Biochemist: The target is a DUF5082 family protein from Sporosarcina, possibly just one domain of it: MTKTELINRRWGYRNQRSQKQLQAYGLAQKLERLKKAKLEFAGIIEDSNYYKKKITNLEIDPGLWKGETEKTYKSDHQNSMEKSISGYIVHLKKVEDGIDNEIERLTTQLTNCQSDIAHLNTSIANITMTISTLKEE

The starting binder is a nanobody, numbered sequentially along its chain: QVQLQESGGGLVQAGGSLRLSCAASGTISSFEYVGWYRQAPGKERELVAGIYDDGGTNYADSVKSRFTISRDNAKNTVYLQMNSLKPEDTAVYYCAAVSMFALMFQYWGQGTQVTVSS

Predicted complex (target, then binder):
Amino acid sequence: MTKTELINRRWGYRNQRSQKQLQAYGLAQKLERLKKAKLEFAGIIEDSNYYKKKITNLEIDPGLWKGETEKTYKSDHQNSMEKSISGYIVHLKKVEDGIDNEIERLTTQLTNCQSDIAHLNTSIANITMTISTLKEE
Amino acid sequence: QVQLQESGGGLVQAGGSLRLSCAASGTISSFEYVGWYRQAPGKERELVAGIYDDGGTNYADSVKSRFTISRDNAKNTVYLQMNSLKPEDTAVYYCAAVSMFALMFQYWGQGTQVTVSS
């Protein structure tokens, strides 16, 4: 293989590597933003669980209610609120699972992209060494 | 630690010229590759031009013959001469550097705005 042919092939690998290096940077930036979003969403779930606990422990002043009516109202109202909060939390956890799945997908894409770059780095290094030992064509 | 600082951006009429500078706080010749990239609103960041430590260059097809990249190791600076500017060249221009065997670009500048009016 002539020195000129090796130089041209090395330029091909360098161009491919530049494209992949930019792609890897973009994937890393997307991952950073998504991980920040996950932390914020985890906080929302934690707050929602806290409010569910407060609703479960809610007490009404007995002096304001007649016994039977108060007991029935408190039980039905409290159960309805707890079910609504619990349904909301289940929905939040499903969204959190979606975020985790996307993080996994992007992590795999980044790892594959960086593996391609490492392969190109090896090819470029080998060609560069060979070129350094050749006479001008 | 290496820091990259872009300068030379601004507003220019179509057909005009600008020269962008990328000054490094470290030794710019220690990088295998220094490149200029641009990003228009709502678009992906794309290659404009790059220069290797051996002087080899690469250009995006859209800027070939209009833009010229060069380096001055004594001034620790990489230049992008932009001639015959078009409104399509409007973007934030970023300088980036990578050392040998890097798995992604390691250093990026903050960017400089180039706006080409018709």

Structural biologist: Every structure and binding change here is a computational prediction, not an observation.

Biochemist: Following V34I/L103I, how does predicted binding compare with the starting design?

Structural biologist: It is predicted to be better, so this variant becomes the baseline. In CDR3, L103 only grazes the target's I117 and N121, whereas I103 settles against its Q114 and A118. Isoleucine branches closer to the backbone and may fit this helical surface better. Position 34 in CDR1 makes no lasting contact either way, but an indirect contribution remains possible.

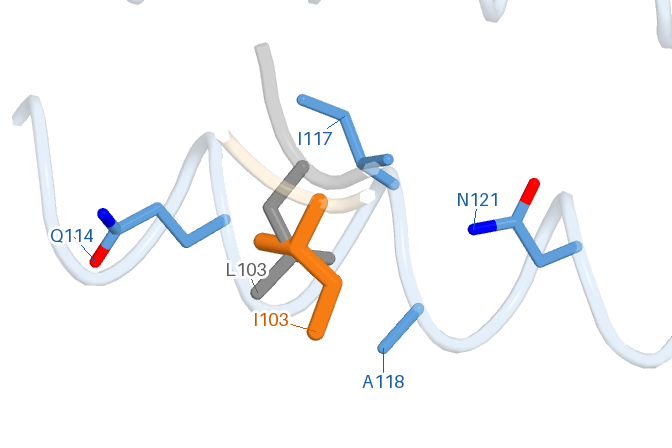
L103I beside target Q114, I117, A118 and N121, with the old side chain gray, the new one orange and target residues blue. Each close-up shows one of several predicted models, with close polar atoms joined by dashes; some don't hold up in repeat predictions, and the text doesn't count them.

Biochemist: What is the expected effect of Y33H/M104E on affinity?

Structural biologist: Predicted affinity increases, making this the new baseline. The mutated residues actually touch less: H33 loses tyrosine's faint contact with target S18, and E104 only brushes target Q114, where methionine lay against both Q114 and A24. The binder's N58 gains contact with target W11, but the contacts don't really explain the improvement.

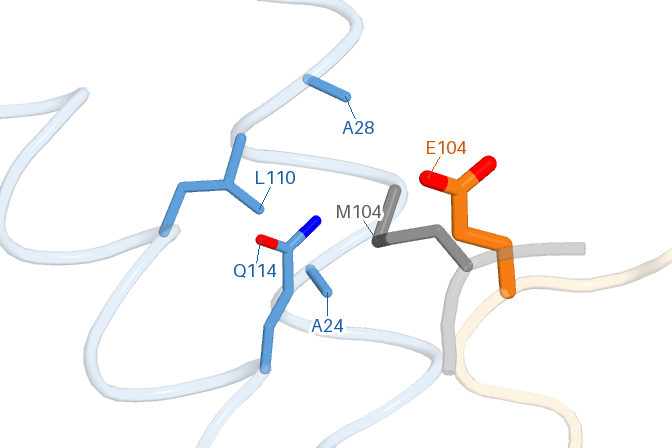
M104E with target A24, A28, L110 and Q114.

Biochemist: In which direction does D53Q/D54Q push predicted binding?

Structural biologist: Sharply downward, with no reliable placement on the target, so the baseline stays. In CDR2, D54 forms salt bridges with the target's R10 and R14, while D53 lies at the edge of R14. Glutamine can hydrogen-bond but is neutral, so lost attraction to these arginines is a likely cause.

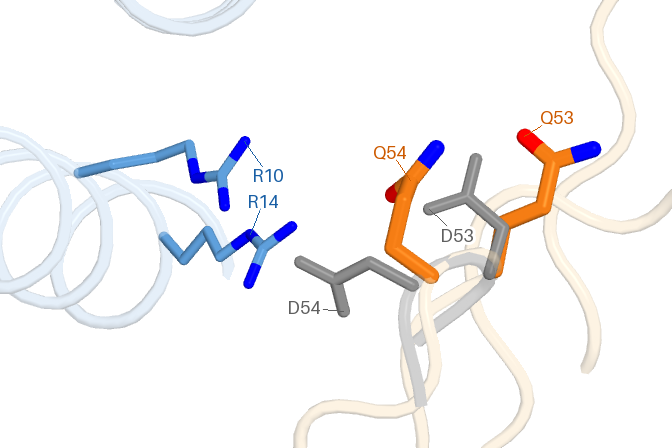
D53Q/D54Q laid onto the baseline pose, with target R10 and R14.

Biochemist: With Y52F/G56D/S99R, would binding be expected to suffer?

Structural biologist: No, it is predicted to improve, and all three mutations join the baseline. G56 only skims target W11, whereas D56 forms a salt bridge with target R14. F52 still rests against R14 but gives up tyrosine's contact with W11. Nearby, the binder's T57 gains a backbone hydrogen bond to W11, and its N58 trades W11 for a hydrogen bond to target S18. Position 99 has no stable contact before or after. The added charge pairing is a plausible reason, though it isn't isolated.

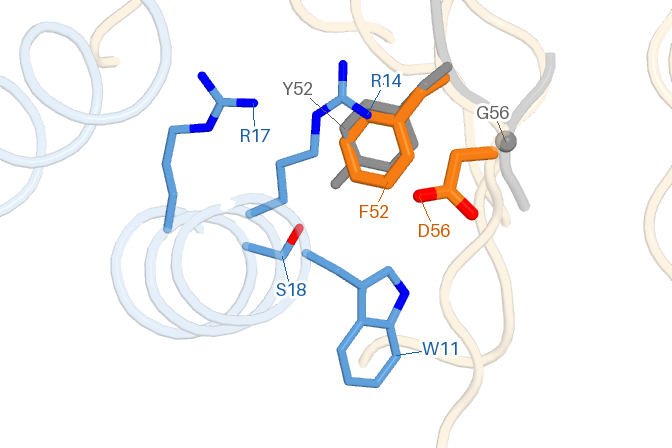
Y52F and G56D with target W11, R14, R17 and S18.

Biochemist: Does N58L/F101W reduce predicted affinity?

Structural biologist: Yes, by a large margin, so neither is kept. N58 hydrogen-bonds to the target's N15 and S18, while leucine, lacking polar side-chain atoms, can only lean on N15. W101 keeps phenylalanine's contact with target A125 and touches N121, but loses the backbone hydrogen bond to N121. The binder's A102 also loses its bond to target Q21. Added hydrophobic surface seems a poor exchange for these polar links.

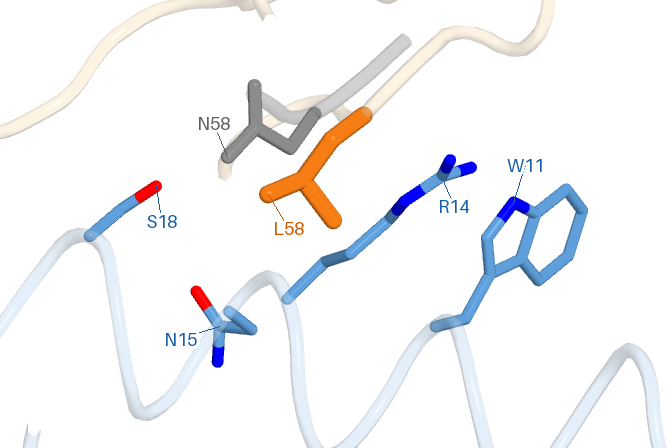
N58L with target W11, R14, N15 and S18.

Biochemist: Is the D56S/I103L/Q106D variant predicted to bind more tightly than the baseline?

Structural biologist: No, predicted binding is much weaker. S56 offers target R14 a hydrogen bond in place of a salt bridge, and the binder's T57 loses its link to target W11. In this baseline I103 spans the target's Q114, I117 and A118, and leucine lets go of Q114. Position 106 stays clear of the target. Either the lost charge or the altered packing could be responsible.

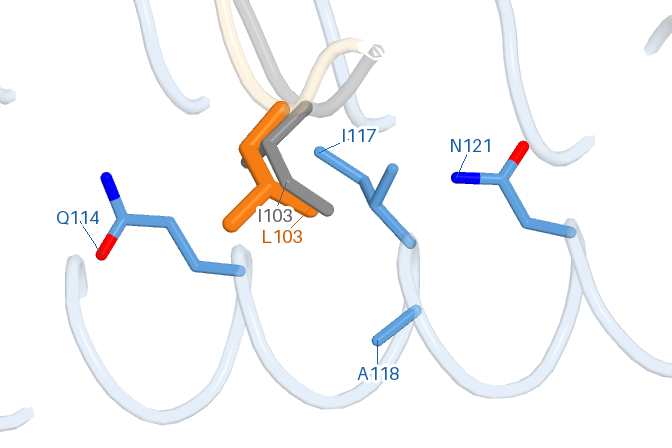
I103L with target Q114, I117, A118 and N121.

Biochemist: How does E32K/D53Q/F101Y compare with the baseline?

Structural biologist: It is predicted to bind far worse, and in a different pose. In the baseline, E32 forms a salt bridge with target R17, and D53 now has one with target R14. Neither replacement holds a contact, and lysine would bring positive charge toward an arginine. Y101 leaves the target's N121 and A125 and just brushes its T133. With the whole binder moved, individual effects are hard to separate.

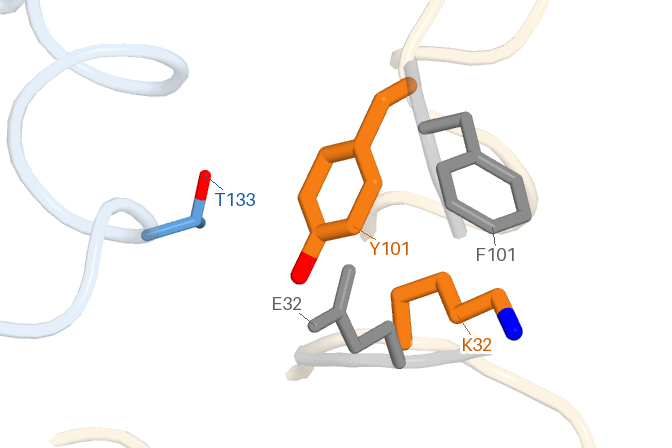
E32K and F101Y near target T133, with the baseline binder laid onto the variant's pose.

Biochemist: What does F52Y/D54E do to modelled affinity?

Structural biologist: Modelled affinity decreases greatly. E54 keeps the salt bridges to the target's R10 and R14, and Y52 regains target W11. But the binder's D56 loses its salt bridge to R14, and its T57 and N58 lose their hydrogen bonds to target W11 and S18. The added hydroxyl or the longer acid may upset the loop's fit even though its charge is preserved.

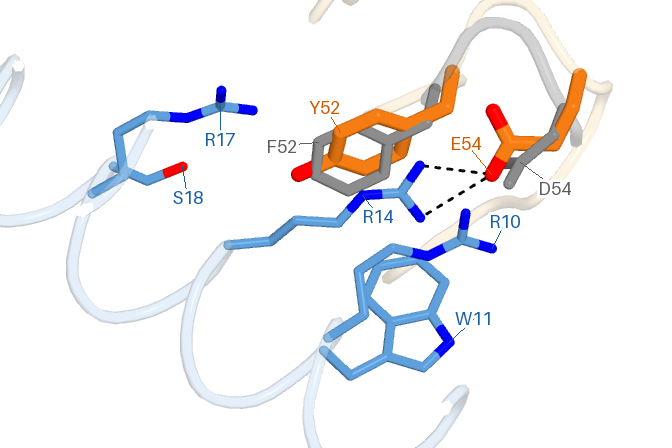
F52Y/D54E with target R10, W11, R14, R17 and S18.

Biochemist: Which way does I103Q/F105N move predicted binding?

Structural biologist: Steeply downward, and the pose shifts. F105 lies across the target's Q21, L22 and Y25, but N105 only skims its I117 and N121. Q103 keeps none of isoleucine's contacts, and CDR2 rearranges too, with D56 losing its salt bridge. Polar amides probably cannot replace the nonpolar surface that seats CDR3 against these helices.

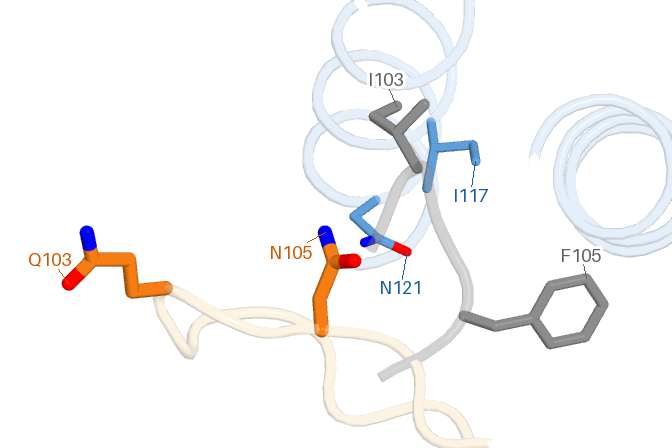
I103Q/F105N near target I117 and N121, with the baseline binder laid onto the variant's pose.

Biochemist: Would predicted binding suffer with D54S/F105Y?

Structural biologist: Yes, it is expected to suffer badly, and no dependable pose emerges. Serine removes the charge that pairs with the target's R10 and R14, while tyrosine adds a hydroxyl to the ring lying by its Q21, L22 and Y25. Since D54 changes too, this doesn't show that tyrosine alone is harmful.

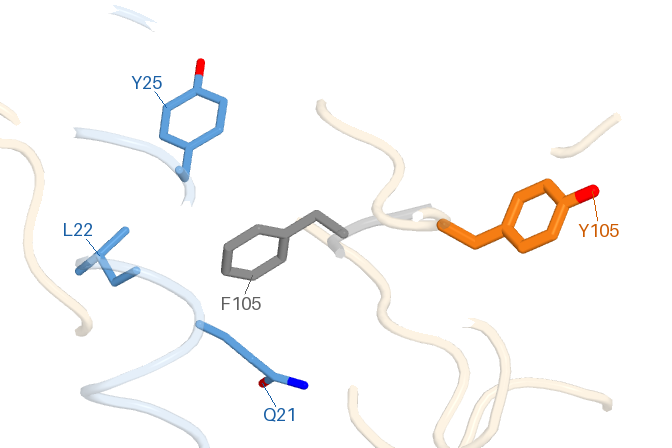
F105Y laid onto the baseline pose, with target Q21, L22 and Y25.

Biochemist: Does F52P/D53E lower the expected affinity?

Structural biologist: Yes, it is predicted to fall a long way, and the binder's placement becomes uncertain. Both original residues engage target R14, F52 through its ring and D53 through a salt bridge. Proline removes the ring and constrains the backbone, while glutamate holds its charge farther out. Either could distort CDR2.

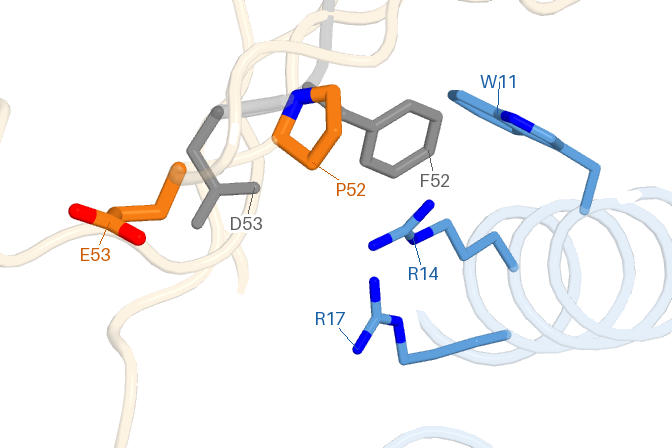
F52P/D53E with target W11, R14 and R17.

Biochemist: Is D54T/F105W predicted to bind more tightly?

Structural biologist: No, predicted binding is far weaker, with no trustworthy pose. Threonine cannot form salt bridges with the target's R10 and R14, and tryptophan may be too bulky beside its Q21, L22 and Y25. Every variant that neutralizes D54 lacks a reliable pose, which suggests that charge matters, though each carries another mutation.

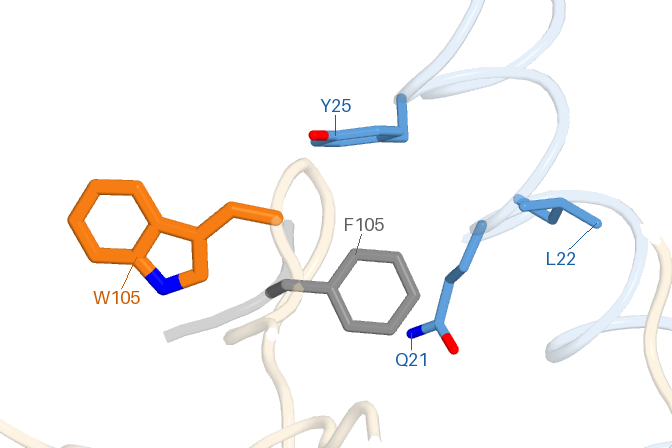
F105W with target Q21, L22 and Y25.

Biochemist: After E32D/F101V, how does binding compare with the baseline?

Structural biologist: It is predicted to be much worse. D32 keeps the charge but loses the salt bridge to target R17, perhaps because it is shorter. V101 loses phenylalanine's hold on the target's N121 and A125, and the neighboring binder residues A102 and I103 lose target Q21 and Q114, respectively. Reach and shape may both matter here.

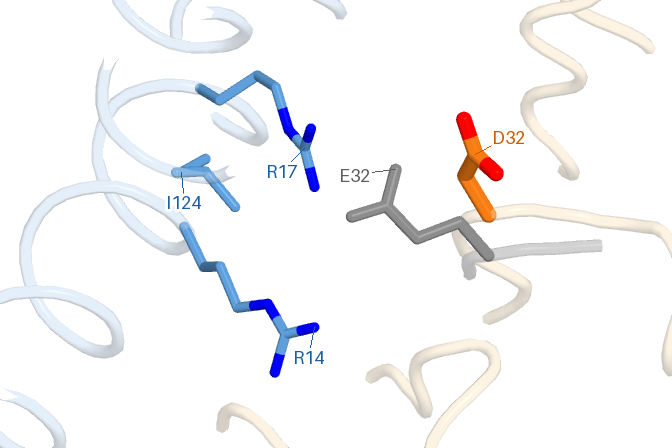
E32D with target R14, R17 and I124.

Biochemist: What effect does V98T/I103L have on computed affinity?

Structural biologist: Computed affinity drops substantially. Threonine is about valine's size but more polar, and it loses the contact with target Q21. L103 keeps the target's Q114 and A118 but not I117. The binder's F101 also loses its backbone bond to target N121, and its F105 slips off target Y25, so small changes seem to unsettle much of CDR3.

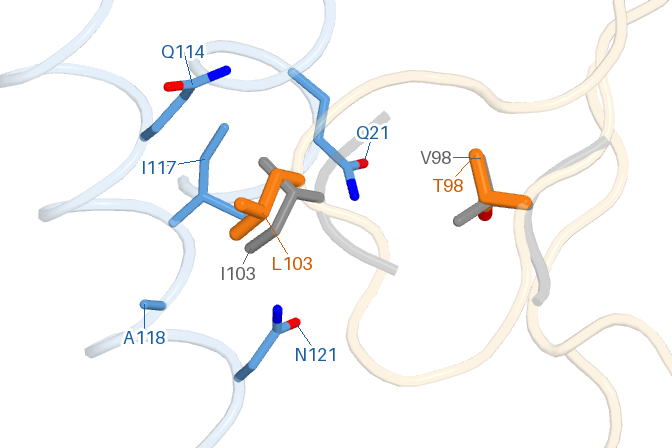
V98T/I103L with target Q21, Q114, I117, A118 and N121.

Biochemist: Where does F101L/I103L push predicted binding?

Structural biologist: Far downward. L101 no longer holds the target's N121 or A125. L103 moves from its Q114, I117 and A118 to N121, with a backbone hydrogen bond to target Q21. The binder's R45 and F105 both lose target Y25. Both replacements are hydrophobic, so this surface appears to need particular shapes as well.

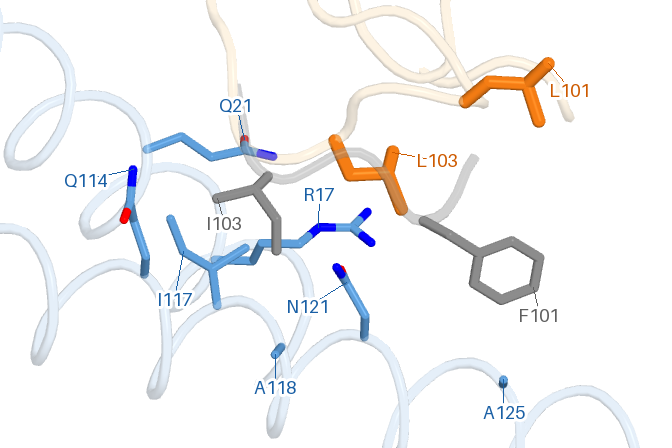
F101L/I103L with target R17, Q21, Q114, I117, A118, N121 and A125.

Biochemist: Would binding be expected to suffer with A102Y/I103V/F105M?

Structural biologist: Yes, it is predicted to weaken, though less severely than with F101L/I103L. A102 makes backbone hydrogen bonds to the target's Q21 and N121, whereas Y102 merely grazes Q21, perhaps because its bulk displaces the loop. V103 keeps target Q114 and I117 but loses A118. M105 retains none of phenylalanine's contacts, and the binder's F101 comes away too.

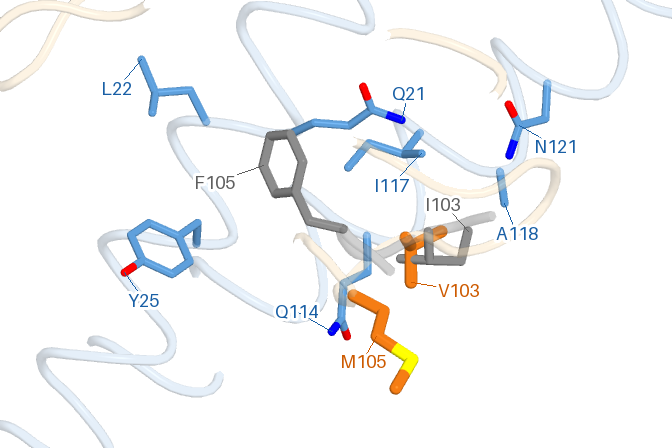
I103V and F105M with target Q21, L22, Y25, Q114, I117, A118 and N121.

Biochemist: Which design is best overall?

Structural biologist: The baseline carrying Y33H/V34I/Y52F/G56D/S99R/L103I/M104E. It is predicted to bind far better than the starting design, with a confidently modelled interface: QVQLQESGGGLVQAGGSLRLSCAASGTISSFEHIGWYRQAPGKERELVAGIFDDGDTNYADSVKSRFTISRDNAKNTVYLQMNSLKPEDTAVYYCAAVRMFAIEFQYWGQGTQVTVSS

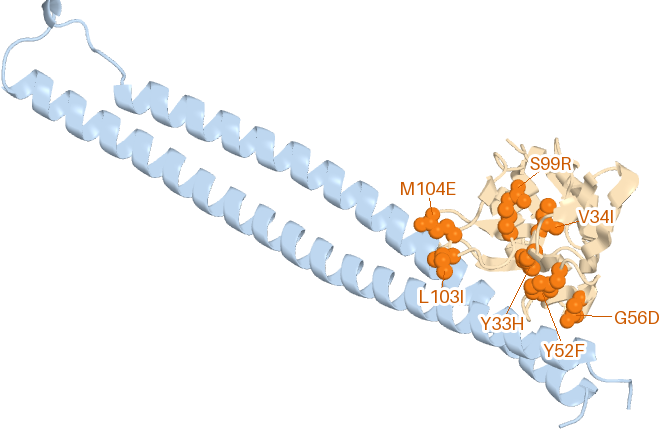
The final complex, with the target pale blue, the binder pale orange and side chains that differ from the start as orange spheres.

Biochemist: So what does this target want from a binder?

Structural biologist: The predictions favor acids facing its arginines: binder E32 for target R17, D54 for R10 and R14, and D53 and D56 for R14. They also favor binder F52 against that same R14, and a polar N58 bonding to target N15 and S18.

In CDR3 they favor closely fitted nonpolar residues: V98 on target Q21, F101 on A125, I103 across Q114, I117 and A118, and F105 across Q21, L22 and Y25. A small A102 appears to leave room for backbone bonds to target Q21 and N121, while the binder's framework residues Y37, R45 and W108 cover the L22 and Y25 patch.

The predictions argue against removing or reversing those charges, changing the acids' lengths, putting proline at binder position 52, or making the CDR3 contact residues polar or differently shaped. Because mutations always come in groups, these are inferred preferences, with no single substitution isolated.